# Nanobody mutations against Acinetobacter baumannii phosphoribosylanthranilate isomerase

Target sequence: VAAGADAIGFVFFPPSPRHVTVEQAQELAQVIPPYVQMVGLFVNASATEIQDVLDCVPLDVLQLHGDETPEQCQEIARHCKRRWYK

Starting nanobody (numbered sequentially, not by an antibody scheme): QVQLVESGGGSVQAGGSLRLSCAASGSLSDFQVLGWFRQAPGKEREGVAALITASGSAYYANSVKGRFTVSLDNAKNTVYLQMNSLKPEDTALYYCAAYSGFDPSSSPPKNSIYWGQGTQVTVSA

This is the structural model for those sequences.
């Protein structure tokens, strides 16, 4: 089994009836080793909201899938110290 | 909507084996992660094992490594947890879970975790 080939994505978008809570993501992450990439998807979340998730879930990359401008995405990435993509 | 049903729990003496099954109403291979969790009385639920469906990679909590094996039988649409060399500390309510992953092309983006009702495992000294 190739380590580092796996990635898991989590959606932190509360308005969705199918969104994942921080607690649910934490539970799943308990059995996933740190070399598996964890991507968090956010829609128009503030840097503070994203950081609150990061304090609980070891996300490696942020997917900023809302109406965030490039400048907003860069500020979020700087604040949270994570790479990002749309 | 996917429903998950666990079975195979029961009582066993220490050193024994049990195989838990989790059958689903929808295709389990469509989920990103299939997992087993457990909750002992008075404790928080903890992760036991996870299977990444795309690669077939399996991961385990340190407390069960070498004793438990997670697997998926696509033909039976069932995920299993083989539990060997059971210890009294393995006593818990065991849940299967299926995590759908996300689809960034959907609007809005979606994911969800589905849980079963749990099956009791009791290990006597």
């Amino acid at each position: 089994v190739a380590a580092g080939a796996d990635a898991i994505g989590f959606v932190f978008f509360p308005p969705s009836p199918r969104h994942v809570t921080v607690e649910q993501a934490q539970e799943l992450a308990q059995v996933i080793p740190p070399y598996v990439q964890m991507v968090g998807l956010f829609v128009n979340a503030s840097a503070t909201e994203i950081q609150d998730v990061l304090d609980c879930v070891p996300l490696d990359v942020l997917q900023l899938h809302g109406d965030e401008t490039p400048e907003q995405c860069q500020e979020i990435a700087r604040h949270c110290k994570r790479r990002w993509y749309k | 909507q996917v429903q998950l049903v666990e079975s195979g729990g029961g009582s066993v003496q220490a050193g024994g084996s049990l195989r838990l099954s989790c059958a689903a109403s929808g295709s389990l291979s469509d989920f990103q992660v299939l997992g087993w969790f457990r909750q002992a009385p008075g404790k928080e639920r903890e992760g036991v094992a996870a299977l990444i469906t795309a690669s077939g990679s399996a991961y385990y909590a340190n407390s069960v490594k070498g004793r438990f094996t997670v697997s998926l039988d696509n033909a039976k649409n069932t995920v299993y947890l083989q539990m060997n060399s059971l210890k009294p500390e393995d006593t818990a309510l065991y849940y299967c879970a299926a995590y759908s992953g996300f689809d960034p092309s959907s609007s809005p983006p979606k994911n969800s975790i589905y849980w079963g009702q749990g099956t009791q495992v009791t290990v006597s000294a």

All structures and binding changes here are computed, and none has been confirmed by measurement.

## 1. A50V/Y99P

The starting nanobody is the first template, the design each mutant is built on and compared with. Its Ala50 (CDR2) grazes target Val31 and Ile32. Its Tyr99 (CDR3) lies against target Ile8, Gly9, Phe10, Val20 and Leu28 and hydrogen-bonds to the Gly9 backbone. If I introduce A50V/Y99P, does binding go down?

Result: Yes, predicted binding drops, and the template stays. No reliable structure emerges. Proline probably cannot fill the tyrosine's space, though either mutation could be responsible.

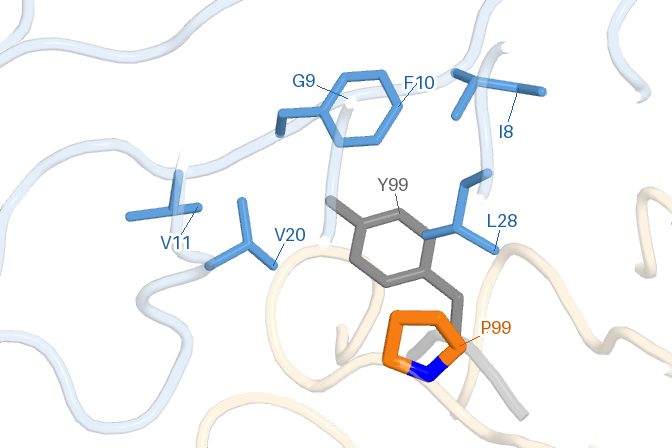
Y99P, with the old side chain gray, the new one orange, and target residues including Phe10 and Leu28 blue. Each close-up shows one of several predicted models, with close polar atoms joined by dashes; a bond that most other predictions lack is treated as absent in the text.

## 2. A50F/I52V/F102L

Binder Ala50 grazes target Val31 and Ile32, and binder Ile52 (CDR2) meets target Asp6 and Ile8. CDR3's Phe102 covers target Gly9, Phe10, Val11, Val39 and Leu41. Does A50F/I52V/F102L make the binder stick better?

Result: No, modelled binding is worse, and the mutant is dropped. Its placement is uncertain, leaving the cause unresolved.

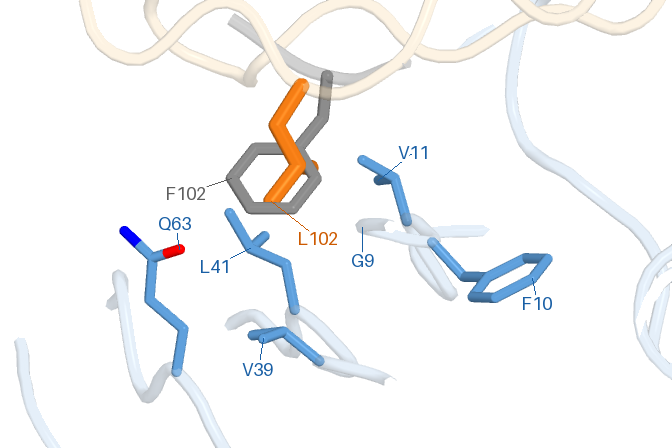
F102L beside target Phe10, Val11, Val39 and Leu41.

## 3. P104W/N111W

In CDR3, Pro104 has no lasting target contact, while Asn111 rests on target Val11. Would P104W/N111W mature affinity?

Result: No, predicted affinity erodes, and neither mutation is kept. Two bulky rings may be hard to accommodate, but there is no dependable structure to check.

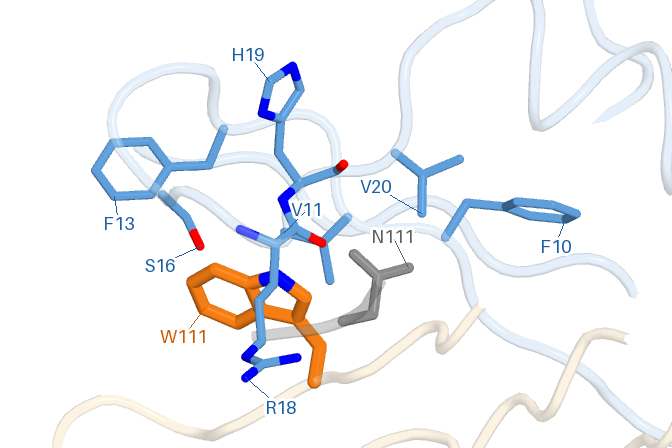
N111W near target Val11, Phe13 and Arg18.

## 4. P109L/K110D

CDR3's Pro109 and Lys110 both brush target Val11, and the proline also brushes target Phe13. How does P109L/K110D bind compared with the template?

Result: It is predicted to bind more tightly and becomes the template. Binder Leu109 grazes target Pro17, binder Asp110 has no steady partner, and binder Tyr99 leaves target Ile8. These contacts do not explain the gain.

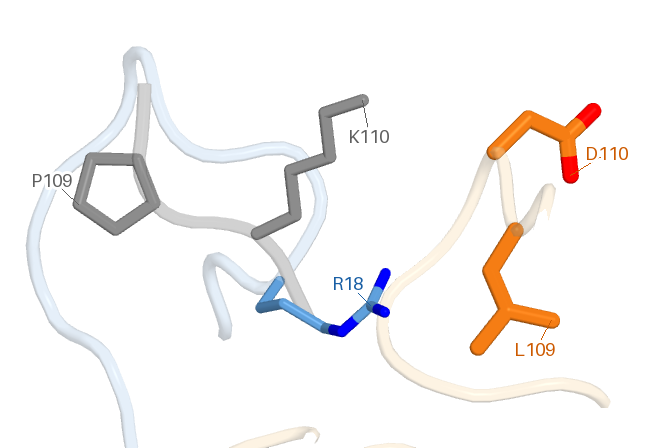
P109L/K110D near target Arg18, with the old binder overlaid on the new pose.

## 5. Y59M/F102L

CDR2's Tyr59 hydrogen-bonds to target Asp6 and leans on target Pro33, Tyr35 and Val36. Binder Phe102 covers the target patch around Val11 and Leu41. Would Y59M/F102L disrupt binding?

Result: Yes, severely in the prediction, so the template stands. The complex cannot be modelled confidently. Methionine lacks tyrosine's ring and hydroxyl, which may contribute.

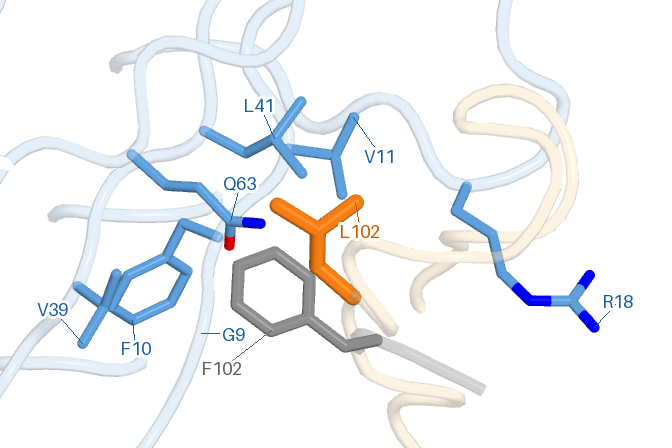
F102L overlaid on the earlier pose, near target Val11, Val39 and Leu41.

## 6. Y99H

Binder Tyr99 bonds to the target's Gly9 backbone and nestles against its Phe10, Val20 and Leu28. What would you expect Y99H to do to binding?

Result: It is expected to weaken binding greatly and is discarded. No trustworthy pose is available, but histidine is plausibly too polar for this greasy surface.

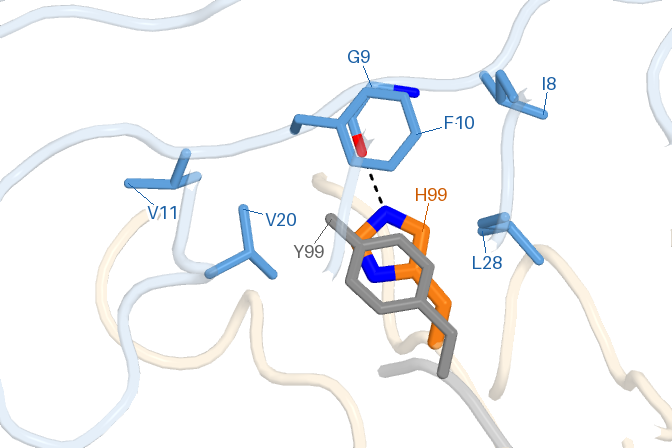
Y99H among target Gly9, Phe10, Val20 and Leu28.

## 7. S100P

CDR3's Ser100 only skims target Arg18. If I introduce S100P, does binding go down?

Result: Yes, computed binding falls sharply, and serine stays. Proline may restrict this version of the loop unfavorably, although no reliable structure shows how.

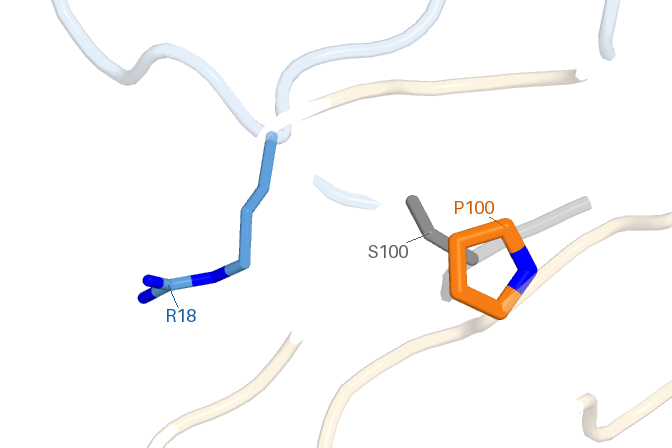
S100P beside target Arg18.

## 8. V33L/A50V/S55G/S112R

CDR1's Val33 touches target Ile8. In CDR2, Ala50 touches target Val31, and Ser55 hydrogen-bonds to target Asp6. CDR3's Ser112 meets target Arg18 and bonds to the target's His19 backbone. Does V33L/A50V/S55G/S112R improve binding?

Result: No, predicted binding worsens, and all four are dropped. The pose is uncertain. Removing two hydrogen-bonding hydroxyls is one possible cost.

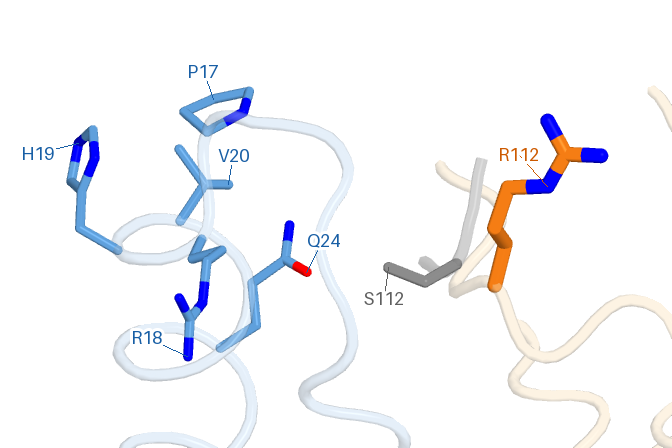
S112R near target Pro17, Arg18 and His19.

## 9. V33F

Binder Val33 rests on target Ile8. Would V33F count as affinity-maturing?

Result: No, predicted affinity stays about flat, and the template keeps valine. The ring reaches target Ile8, Leu28, Val31 and Ile32. Binder Tyr99 regains target Ile8 and binder Ile113 gains target Val20, but binder Ile52 loses target Ile8. Wider contact brings no clear benefit here.

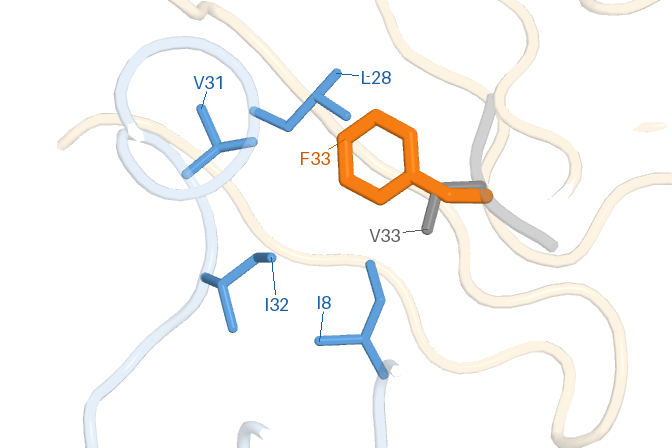
V33F among target Ile8, Leu28, Val31 and Ile32.

## 10. P104S

Binder Pro104 makes no steady contact with the target. How does the P104S mutant compare with the template?

Result: It binds more tightly in the model and becomes the template. The binder's Ser104 backbone hydrogen-bonds to target Arg18. Removing the proline ring may free the loop to make this bond.

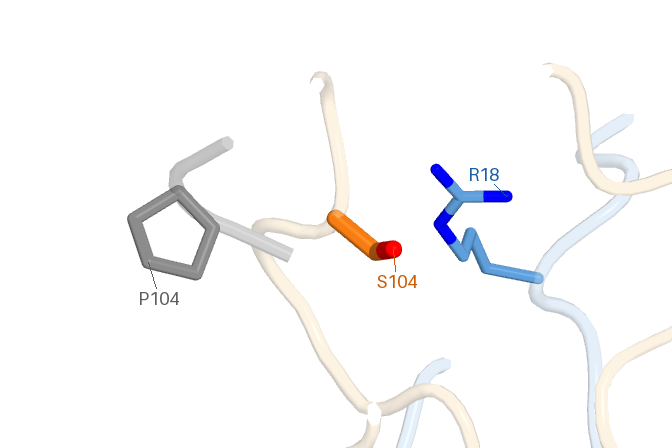
P104S near target Arg18, with the old binder overlaid on the new pose.

## 11. V33F/S100P/G101R/F102L

Binder Val33 touches target Ile8. Binder Ser100 and Gly101 skim target Arg18, and binder Phe102 spans the target's Gly9, Phe10, Val11, Val39 and Leu41. Would V33F/S100P/G101R/F102L disrupt binding?

Result: No, predicted binding improves, and all four carry forward. Binder Phe33 again reaches the target's Leu28, Val31 and Ile32. CDR3 gathers around target Arg18: Pro100 and Leu102 press against it, and the Arg101 and Ser106 backbones bond to it. Binder Tyr99 shifts its hydrogen bonding along the target backbone from Gly9 to Val11 and Arg18. Since S100P alone loses and V33F alone is neutral, the gain probably depends on the combination, perhaps including binder Ser104.

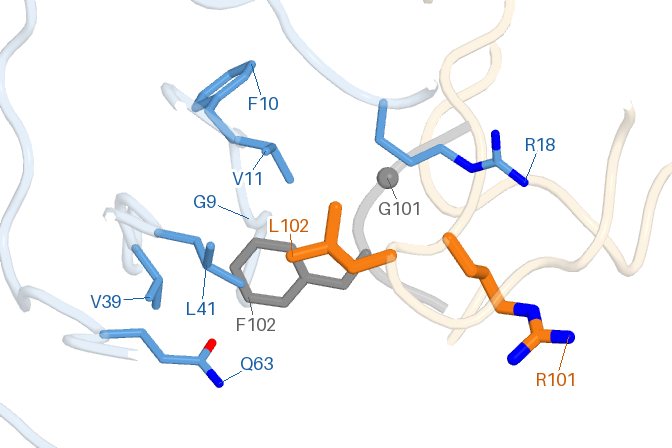
G101R/F102L near target Gly9, Val11 and Arg18.

## 12. F33L/R101F/S104L

Binder Phe33 contacts target Ile8, Leu28, Val31 and Ile32. Binder Arg101 and Ser104 bond to target Arg18 through their backbones, the serine through its side chain too. What should F33L/R101F/S104L do to binding?

Result: The prediction is much weaker binding, so the template remains. Binder Leu33 misses target Val31 and Ile32, binder Phe101 finds no steady partner, and binder Leu104 meets target His65. The bonds from binder positions 101, 104 and 106 to target Arg18 vanish. Lost packing and lost bonds may both matter.

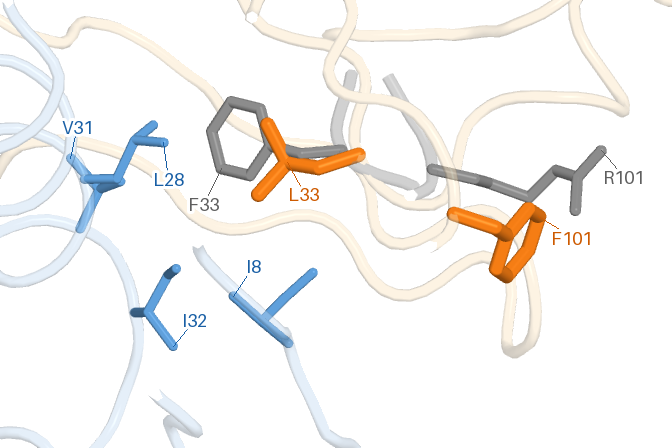
F33L/R101F, with target Ile8, Leu28, Val31 and Ile32.

## 13. S106G/I113F

In CDR3, the Ser106 backbone bonds to target Arg18, and Ile113 sits against target Val20, Gln24 and Leu28. Does binding go down with S106G/I113F?

Result: Yes, predicted binding drops steeply, and the mutant is set aside. Binder Phe113 keeps the same partners and binder Ser112 gains a backbone bond with target Pro17, but binder Gly106 only grazes target Arg18. A looser loop or a crowded ring could be responsible.

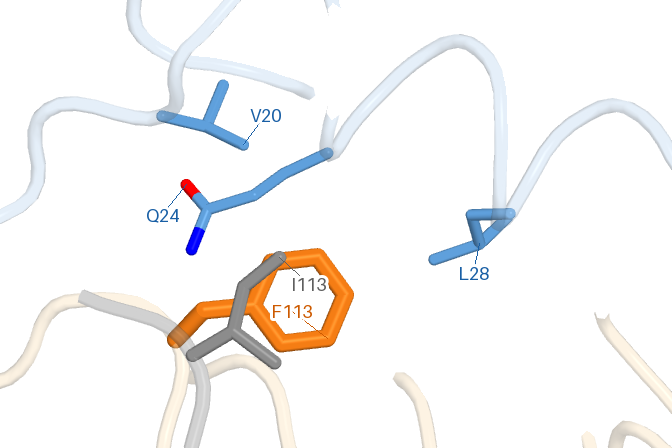
I113F against target Val20, Gln24 and Leu28.

## 14. Y99L/P108S/I113L

Binder Tyr99 touches target Phe10, Val20 and Leu28 and bonds to the target backbone. CDR3's Pro108 meets target Pro17, and its Ile113 meets target Val20, Gln24 and Leu28. Does Y99L/P108S/I113L make the binder stick better?

Result: Yes, modelled binding improves, giving a new template. Binder Leu99 keeps target Phe10 and Leu28, binder Leu113 keeps target Gln24 and Leu28, and binder Ser108 has no stable contact. The binder's Leu109 backbone now bonds to target Arg18 as its Arg101 and Ser106 let go. Binder Ile52 regains target Ile8, and binder Ser112 bonds with target Pro17. Hydrophobic packing at position 99 apparently suffices in this setting, though no single mutation can be credited.

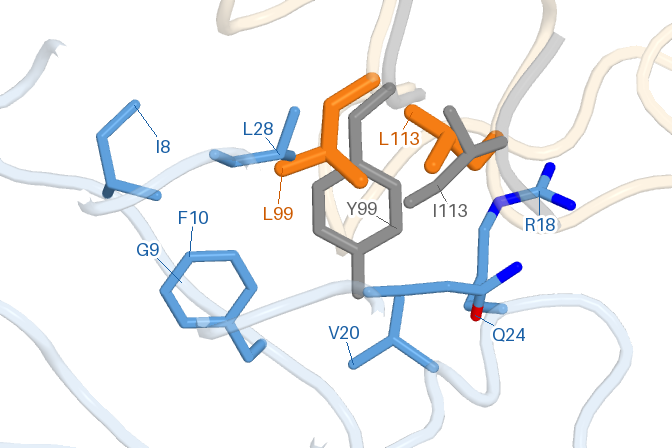
Y99L/I113L near target Phe10, Val20, Gln24 and Leu28.

## 15. F33V/R101G/L102F/L109P

Binder Phe33 bridges target Ile8, Leu28, Val31 and Ile32, and binder Leu102 touches target Gly9 and Val11. Target Arg18 brushes binder Arg101 and bonds to the binder's Leu109 backbone. Would F33V/R101G/L102F/L109P mature affinity?

Result: No, computed affinity erodes badly, and the template holds. Binder Phe102 recovers target Val39 and Leu41, but binder Val33 keeps only target Ile8. Binder positions 100, 104 and 109 lose their hold on target Arg18. These losses probably outweigh the recovered packing.

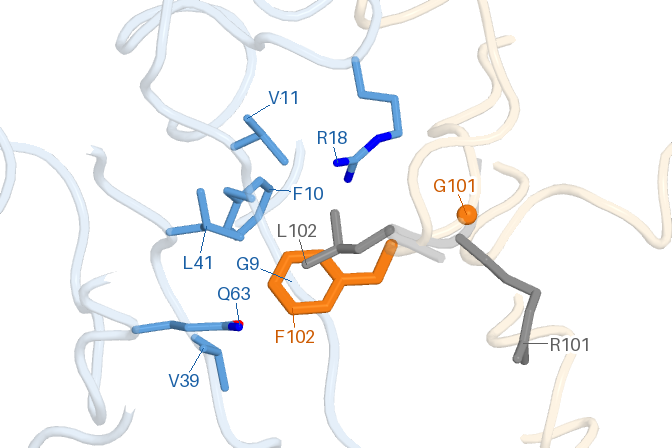
R101G/L102F near target Val11, Arg18, Val39 and Leu41.

## 16. F33V/N111H

Binder Phe33 spans the same hydrophobic patch, while binder Asn111 lightly touches target Pro17 and Arg18. How does F33V/N111H bind relative to the template?

Result: It is predicted to bind far more weakly and is dropped. Binder Val33 reaches only target Ile8, binder His111 has no steady partner, and binder Ala50, Ile52 and Pro100 lose packing. The ring may now support its neighbors, although N111H could share the blame.

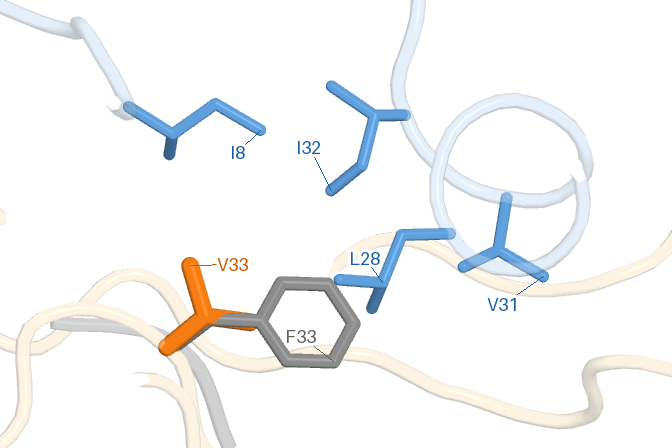
F33V among target Ile8, Leu28, Val31 and Ile32.

## What does this target want from a binder?

The best design is mutant 14, predicted to bind far better than the start. It carries V33F/Y99L/S100P/G101R/F102L/P104S/P108S/P109L/K110D/I113L.

Final sequence: QVQLVESGGGSVQAGGSLRLSCAASGSLSDFQFLGWFRQAPGKEREGVAALITASGSAYYANSVKGRFTVSLDNAKNTVYLQMNSLKPEDTALYYCAALPRLDSSSSSLDNSLYWGQGTQVTVSA

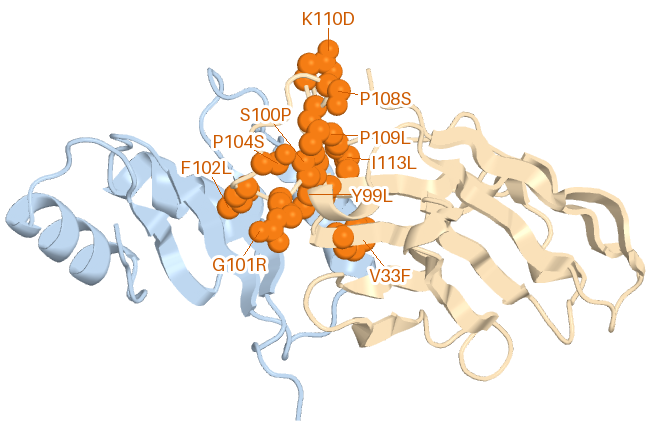
The final complex, with the target pale blue, the binder pale orange and the mutated side chains as orange spheres.

The final interface is modelled with moderate confidence. The predictions favor hydrophobic cover for target Ile8, Phe10, Val11, Leu28, Val31 and Ile32, supplied by binder Phe33 and leucines at 99, 102 and 113. They also favor a CDR3 that holds target Arg18, with Pro100 and Ser112 against it and the Ser104 and Leu109 backbones bonded to it.

Several polar contacts persist from the start, mostly untested: binder Ser55, Ser57 and Tyr59 with target Asp6, binder Gln32 with the target's Gly9 backbone, and framework Arg45 in a salt bridge with target Glu27.

The predictions disfavor histidine at binder position 99, and proline at 100 without its accompanying mutations. On the weaker evidence of combined mutants, they also argue against shrinking Phe33, adding bulk at 104, or removing the hydroxyls that face target Asp6.